# Fitting a minibinder to a PaaI family thioesterase

How does a small helical protein grip a surface where greasy and charged side chains lie next to each other? This site on a PaaI family thioesterase from Alphaproteobacteria mixes both kinds across its strands and loops. Covering nonpolar groups is generally favorable, while taking water away from a charge has a cost. All structures and binding changes here are computer predictions, not laboratory measurements.

Target sequence: MLPDASDDLDALNAFLHRSPLHRWLDCRILACDRSAGTVTVHLPDREELHRGEDGAVAHGGVVAALVDIAAHAALHAGLGRGIPTIDMRVDYLRPAVLPLTATATVVRSGANLGSADVVVAGEDGRVAAQGRAVFFTRPPAG

Starting binder sequence: GDDDDDDADDAYNREQLAILLRLLDALEPYMTPEQRRQVEALKERGEPANIGPGFDWDSLFEEMVDVILPILDKIGWFAQ

Here is the predicted structure of the unmutated complex.
């Protein structure tokens, strides 16, 4: 029998992996702290994610996808339901060398809008990108 | 630790307003004349000159979302 904390991560990853894109990326939630509103998502290296021939540097679109995924996961962990993204911004600060870790923190989870900030870092711990995604949080009618 | 919270809340609310305003602008071609009038009133309410201490951000955002969601539903955004 697995501990309740392990079962929680399994449930979060089961929801995450309902997306074929997330399964293809093989991204995974490694940690969730609902009291802090944080989620940590790992993205492993694979050649298909590279932007060119400058090592395992992730394509900028892959970094943006990871920001969206991590921000969504952080809000989902508290809400328990999927929510649609309405806006996102990404600041590209350094080459994002794979594998990557995205740490998302809920900024607000309101009745109508919610947002999370994301910091993306490589194995060296240096911030490669940062962003914010905003979501409609209003529950579905009915 | 809270000496910047008022500034952070203002920055957050103004950023959310800017996001909603851009979305409303993008949705303008799909608005009924009534929805267009509602949006004009909401845009006026959200102008910087009208925002002061005690401004009801939650009410403004709720009313903007009330206009946005029916339009998104009409154009099939929720069909996915």
């Amino acid at each position: 029998m697995l501990p309740d904390a392990s079962d929680d991560l399994d449930a979060l990853n089961a929801f995450l992996h309902r997306s074929p894109l997330h399964r293809w990326l093989d991204c995974r939630i490694l940690a969730c702290d609902r009291s802090a509103g944080t989620v940590t998502v790992h993205l492993p290296d694979r050649e298909e994610l590279h932007r060119g021939e400058d090592g395992a540097v992730a394509h900028g679109g892959v970094v943006a996808a990871l920001v969206d995924i991590a921000a969504h996961a952080a809000l989902h962990a508290g809400l328990g339901r999927g929510i649609p993204t309405i806006d996102m911004r990404v600041d590209y600060l350094r080459p994002a060398v794979l594998p990557l870790t995205a740490t998302a923190t809920v900024v607000r989870s309101g009745a109508n809008l919610g947002s999370a900030d994301v910091v993306v870092a490589g194995e060296d711990g240096r911030v490669a990108a940062q962003g914010r995604a905003v979501f409609f949080t209003r529950p579905p009618a009915g | 630790g809270d000496d910047d919270d008022d500034d952070a809340d203002d920055a957050y609310n103004r950023e959310q307003l800017a996001i909603l305003l851009r979305l409303l602008d993008a949705l303008e071609p799909y608005m009924t004349p009534e929805q267009r009038r509602q949006v004009e009133a909401l845009k006026e309410r959200g102008e910087p000159a009208n925002i002061g201490p005690g401004f009801d951000w939650d009410s403004l955002f709720e009313e903007m979302v009330d206009v946005i969601l029916p339009i998104l539903d009409k154009i099939g955004w929720f069909a996915q």

The 80-residue binder meets the target through helix 1, helix 3 and a loop. Each candidate makes an edit to the best design so far and is compared with that design.

## 1. Y12->F

In binder helix 1, Y12 rests against target V107 and R108. What happens when it becomes phenylalanine, losing its hydroxyl?

Prediction: The modelled interaction gets weaker, and tyrosine stays. F12 keeps both neighbors and adds target S115, while binder Q16 loses touch with target V134. A ring may sit less comfortably in this partly polar spot without its hydroxyl.

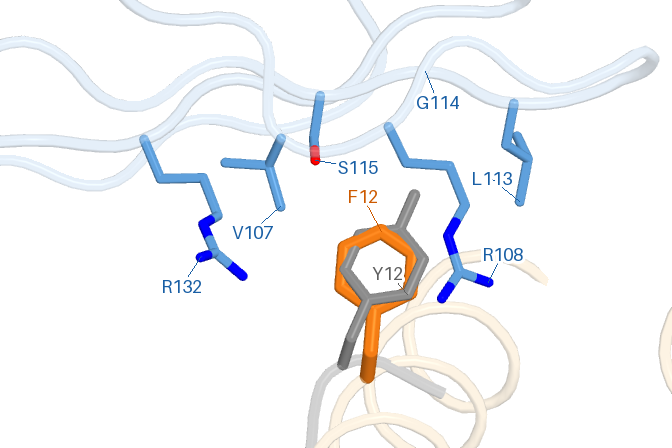
Y12->F, with the old side chain in gray, the new one in orange and target residues, including V107, R108 and S115, in blue. These views use one predicted model apiece and draw its polar contacts as dashes; a bond that most other predictions lack is treated as absent in the text.

## 2. V65->F

V65, in binder helix 3, lies against target F136 and R138. How does a larger, aromatic side chain fare here?

Prediction: The edit is predicted to weaken binding greatly and is dropped. The binder can no longer be placed on the target with confidence, possibly because the ring needs more room than valine leaves.

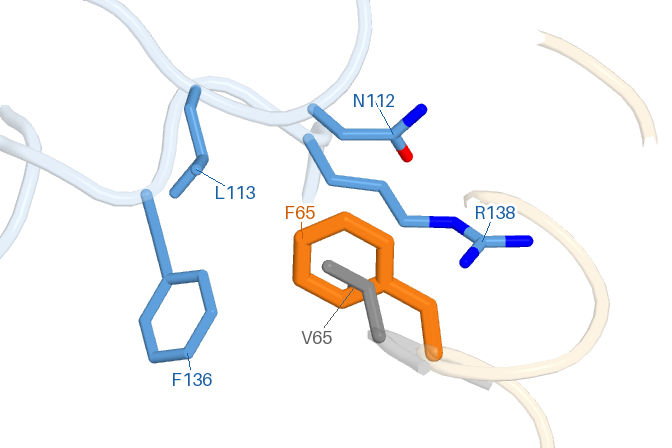
V65->F beside target L113, F136 and R138.

## 3. Q16->L

Binder Q16, in helix 1, touches the nonpolar target residues L113 and V134. Does trading its amide for leucine matter?

Prediction: Predicted affinity is about the same, so glutamine remains. L16 keeps those contacts and reaches target R108, while binder Y12 gains a hydrogen bond to target S115. The added contacts bring no evident benefit.

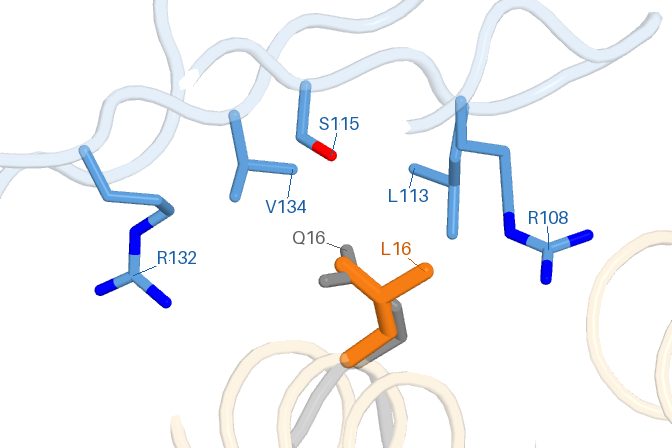
Q16->L with target R108, L113 and V134.

## 4. L20->Q

One turn along helix 1, binder L20 also leans on target L113. What does polar glutamine do in its place?

Prediction: The modelled interaction gets much weaker, and leucine is kept. No reliable arrangement of the complex emerges. A likely reason is that an amide pressed against L113 gives up water without finding a hydrogen-bond partner.

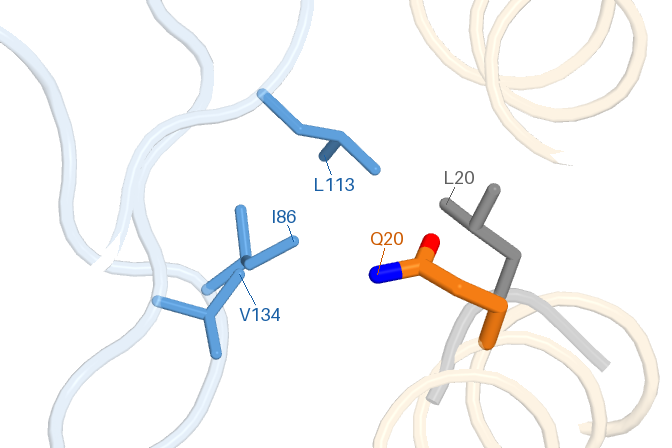
L20->Q near target I86, L113 and V134.

## 5. Y12->L

Binder Y12 lays an aromatic side chain against target V107 and R108. What if smaller, branched leucine takes over?

Prediction: Predicted affinity is higher, and this candidate becomes the best design so far. L12 holds both contacts. Binder Q16 gains a hydrogen bond to target R108 and leaves target V134, while binder D9 loses its salt bridge to R108. Leucine may fit this patch better than either ring, letting its neighbors rearrange.

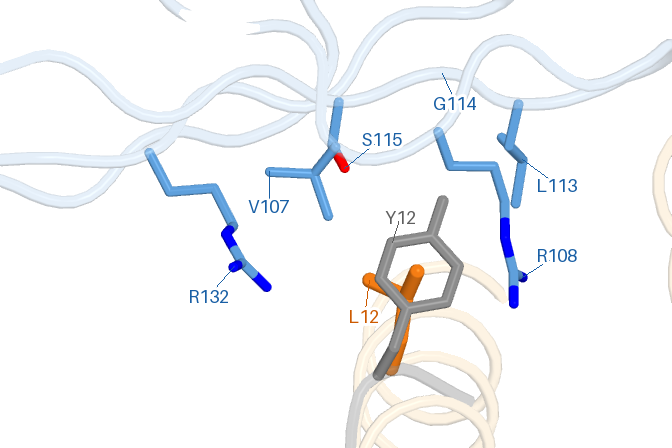
Y12->L alongside target V107, R108 and S115.

## 6. V65->T

With L12 in place, binder V65 contacts target R138. How does threonine, similar in shape but bearing a hydroxyl, compare?

Prediction: The modelled interaction is essentially unchanged, and valine stays. T65 touches target F136 as well as R138, while binder L72 loses contact with F136. Alongside the phenylalanine result, this suggests that size matters more here than a little polarity.

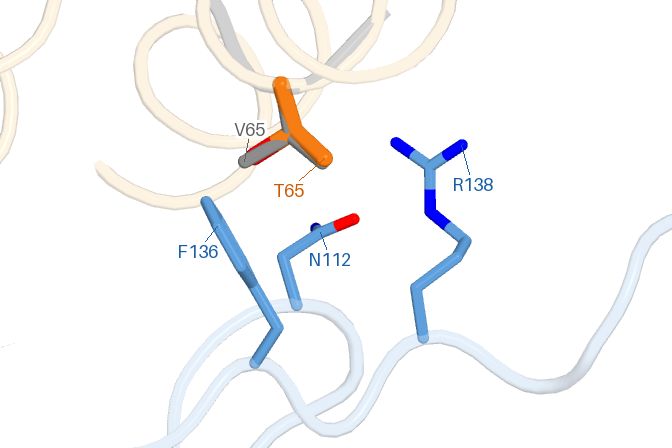
V65->T with target N112, F136 and R138.

## 7. I19->T

I19, in binder helix 1, sits against target I86, D87 and V134. What follows from shortening it to polar threonine?

Prediction: This edit is predicted to weaken binding and is not kept. T19 hydrogen-bonds to D87 and still touches V134, but both it and binder W77 lose target I86. The new bond apparently fails to repay the lost nonpolar packing.

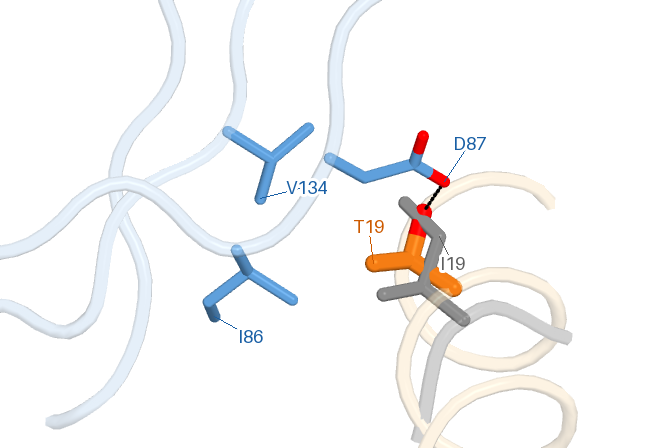
I19->T next to target I86, D87 and V134.

## 8. E15->R

Binder E15, in helix 1, forms salt bridges with target R89 and R132. What is the effect of reversing its charge?

Prediction: Predicted affinity is far lower, so glutamate remains. R15 still lies against R132, but the salt bridges are gone and two positive groups now sit close together. Lost attraction and added repulsion probably both contribute.

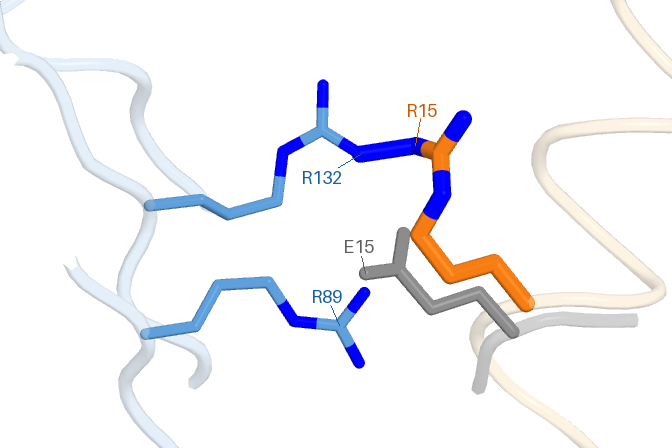
E15->R beside target R89 and R132.

## 9. I19->R

Binder I19 touches the target's acidic D87 as well as I86 and V134. How does long, positively charged arginine do there?

Prediction: The modelled interaction gets far weaker, and isoleucine is retained. The complex is too uncertain to read contacts from. As with threonine, nonpolar packing probably suffers, here with the further cost of crowding a charge against I86 and V134.

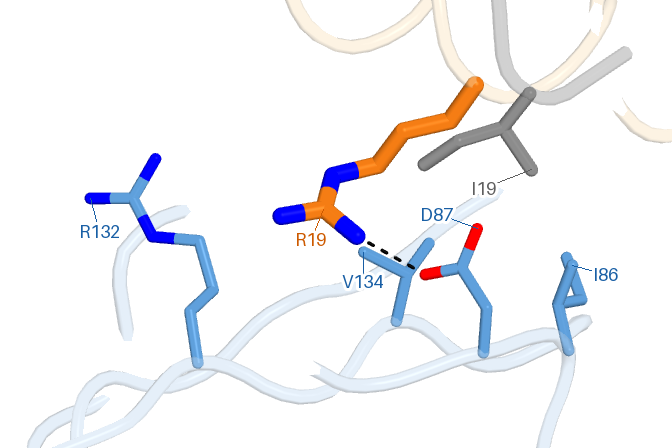
I19->R with target I86, D87, R132 and V134.

## 10. E15->P

What if binder E15, the partner of target R89 and R132, becomes proline?

Prediction: Binding is predicted to weaken sharply, and the edit is discarded. The binder finds no dependable position. Like arginine, proline removes the negative charge. It also lacks the backbone NH that helices use for hydrogen bonding, so it may distort helix 1.

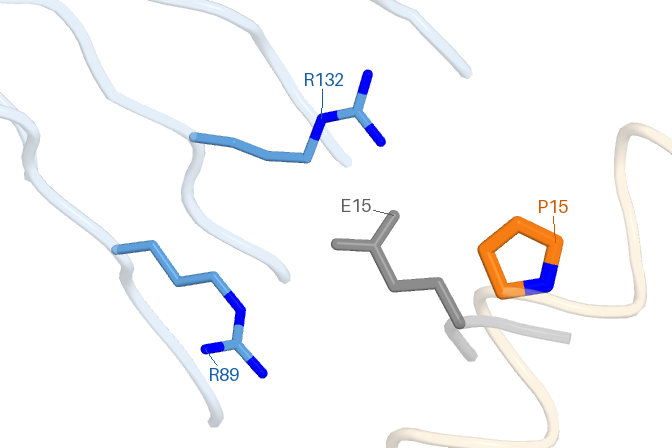
E15->P near target R89 and R132.

## 11. L12->P

Binder L12 meets target V107 and R108. How does proline, also nonpolar but looped back onto the backbone, compare?

Prediction: Predicted affinity is much lower, and leucine stays. There is no trustworthy bound structure to inspect. Proline likely lacks leucine's reach and disturbs the helix that presents the neighboring side chains.

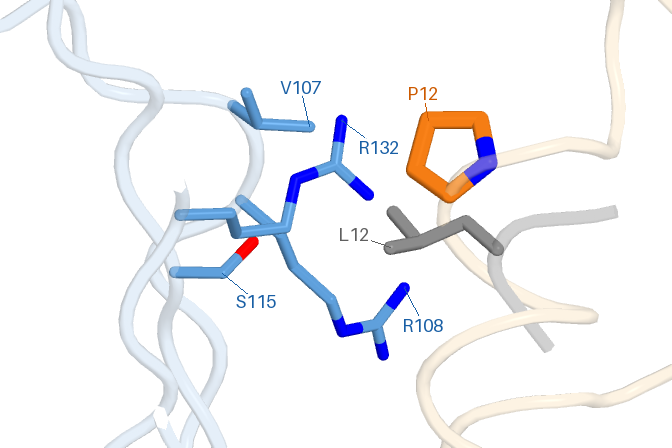
L12->P with target V107, R108 and S115.

## 12. L12->Q

Glutamine is close to leucine in size but ends in an amide. What happens when it replaces binder L12 against target V107 and R108?

Prediction: The modelled interaction gets much weaker, so L12 is kept. The binder's placement becomes uncertain. Since glutamine is generally comfortable in helices, the loss of nonpolar surface is the likelier cause.

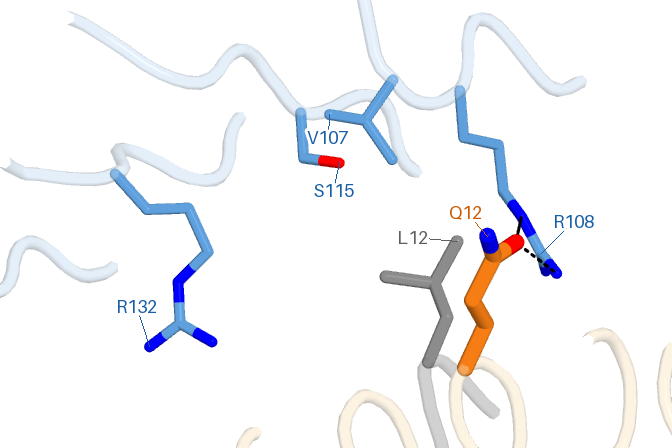
L12->Q alongside target V107, R108 and S115.

## 13. R22->M

R22, in binder helix 1, makes a salt bridge with target D87. What changes with methionine, which is long but uncharged?

Prediction: The edit is predicted to weaken binding, and arginine remains. M22 makes no lasting contact with the target, suggesting that this position contributes mainly through its charge pair.

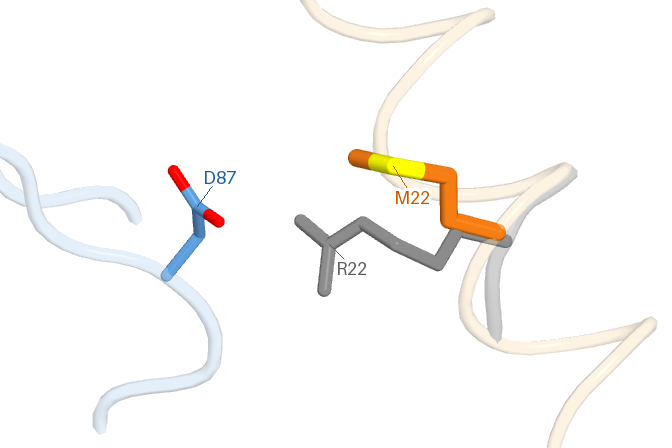
R22->M with target D87.

## 14. Q16->M

Binder Q16 now hydrogen-bonds to target R108 and rests against both R108 and L113. How does flexible, nonpolar methionine fare?

Prediction: The modelled interaction gets stronger, and M16 joins L12 in the best design so far. It keeps both neighbors without the hydrogen bond. Binder F61 now reaches target L113, while binder L12 loses target V107. Leucine made no difference here earlier, so methionine's unbranched shape may matter, although that comparison had Y12 in place.

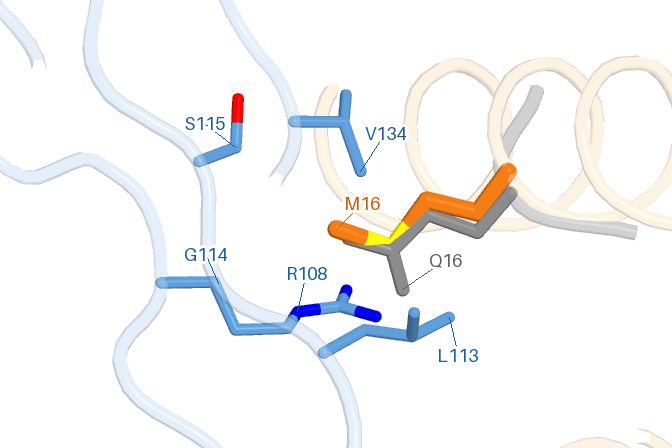
Q16->M near target R108, L113 and G114.

## 15. L69->Y

In binder helix 3, L69 lies against target F136 and R138. What does a tyrosine do there?

Prediction: This edit is predicted to strengthen binding and is carried forward with L12 and M16. Y69 keeps both contacts and adds a hydrogen bond to the backbone of R138. Either the broad ring or the new bond could be responsible.

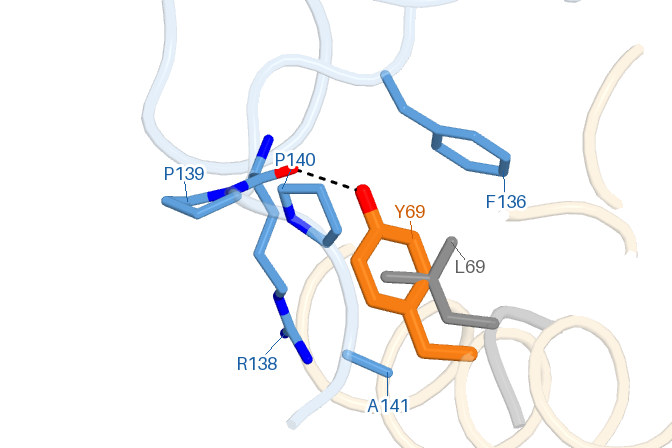
L69->Y beside target F136, R138 and P140.

## 16. Y69->F

Binder Y69 touches target F136 and R138 and hydrogen-bonds to the latter's backbone. What happens without its hydroxyl?

Prediction: Predicted affinity holds roughly level, and tyrosine stays. F69 lacks the hydrogen bond but keeps both neighbors and adds target P140. The ring therefore seems to be the useful part, though the extra contact might offset the missing bond.

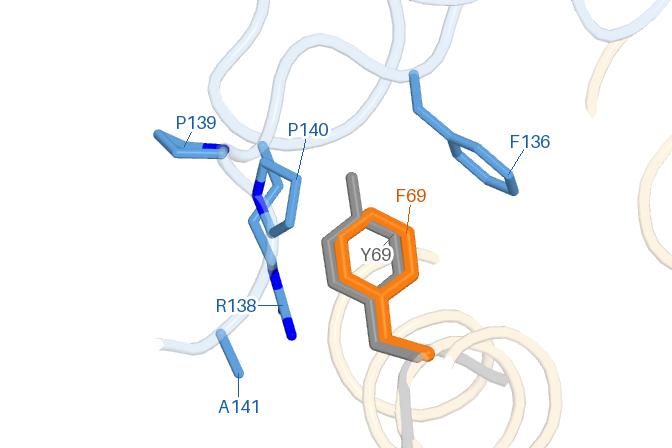
Y69->F with target F136, R138 and P140.

## 17. E62->Q

E62, in binder helix 3, is linked to target R138 by a backbone hydrogen bond. Does neutralizing its side chain make a difference?

Prediction: The modelled interaction stays about as strong, and glutamate is retained. Q62 makes the same bond, which plausibly has little need of the side chain's charge.

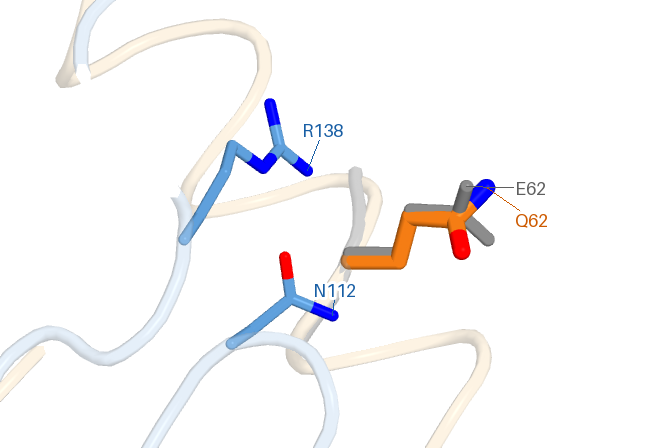
E62->Q next to target N112 and R138.

## 18. I68->D

Binder I68, in helix 3, rests on target F136. How does short, negatively charged aspartate compare?

Prediction: Predicted affinity is far lower, and the edit is dropped. No bound arrangement is convincing. Aspartate probably removes nonpolar cover from F136 and puts a charge where it is costly to bury.

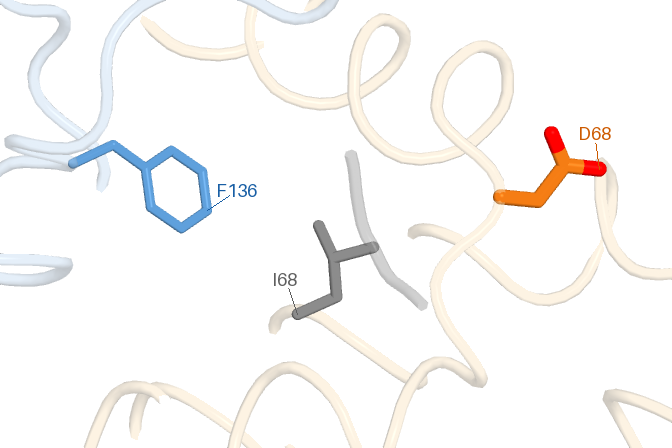
I68->D shown with target F136.

## 19. Y69->V

Binder Y69 spans target F136 and R138, with a hydrogen bond to the R138 backbone. What if compact valine replaces it?

Prediction: The modelled interaction gets weaker, so tyrosine is kept. V69 has no consistent contact with the target, and binder M16 loses a contact with target G114. Valine appears too short to cross a gap that leucine and both rings can bridge.

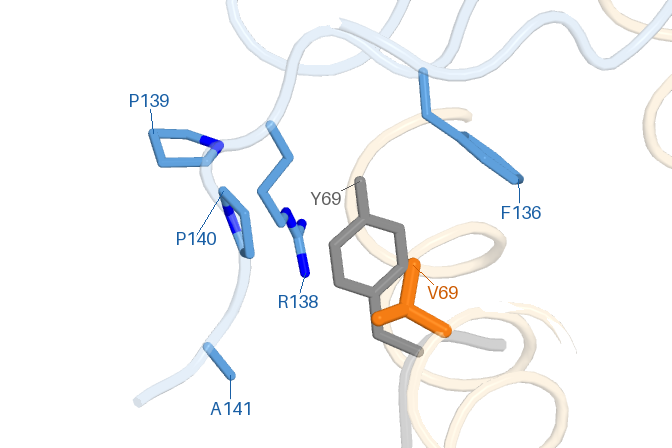
Y69->V alongside target F136, R138 and P140.

## The resulting design

The best design overall carries Y12->L/Q16->M/L69->Y. Its predicted affinity is far higher than that of the starting binder, and its interface is modelled with confidence.

Final sequence: GDDDDDDADDALNREMLAILLRLLDALEPYMTPEQRRQVEALKERGEPANIGPGFDWDSLFEEMVDVIYPILDKIGWFAQ

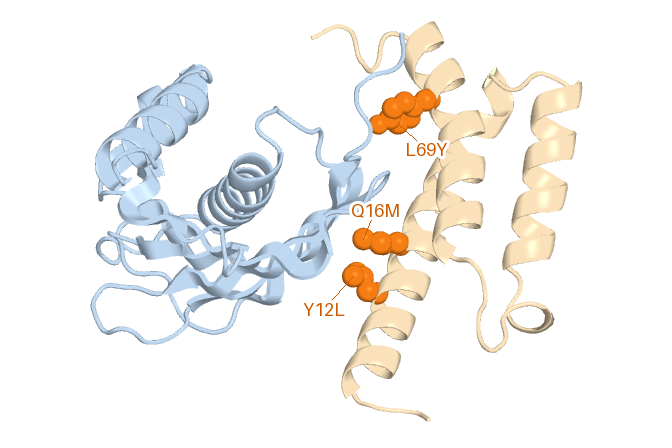
The whole final complex, with the target in pale blue, the binder in pale orange and the side chains changed by Y12->L/Q16->M/L69->Y as orange spheres.

## What does this target want from a binder?

Along binder helix 1, the predictions favor a nonpolar stripe: leucine at 12 against target R108, methionine at 16 against target R108, L113 and G114, isoleucine at 19 over target I86, D87 and V134, and leucine at 20 on target L113. Beside that stripe they favor complementary charges, with binder E15 facing target R132 and binder R22 facing target D87.

Helix 3 gathers around target F136 and R138. Here the predictions favor a small side chain at binder position 65, either valine or threonine, nonpolar isoleucine at 68 and an aromatic ring at 69. The charge at 62 appears dispensable. Binder L23, L72 and W77 also cover target F136, although no candidate tests them.

The predictions argue against proline in helix 1, polar or charged replacements at binder positions 12, 19, 20 and 68, a bulky ring at 65 and a short side chain at 69. They also disfavor breaking the charge pairs at 15 and 22, or giving up nonpolar packing at 19 to gain a hydrogen bond.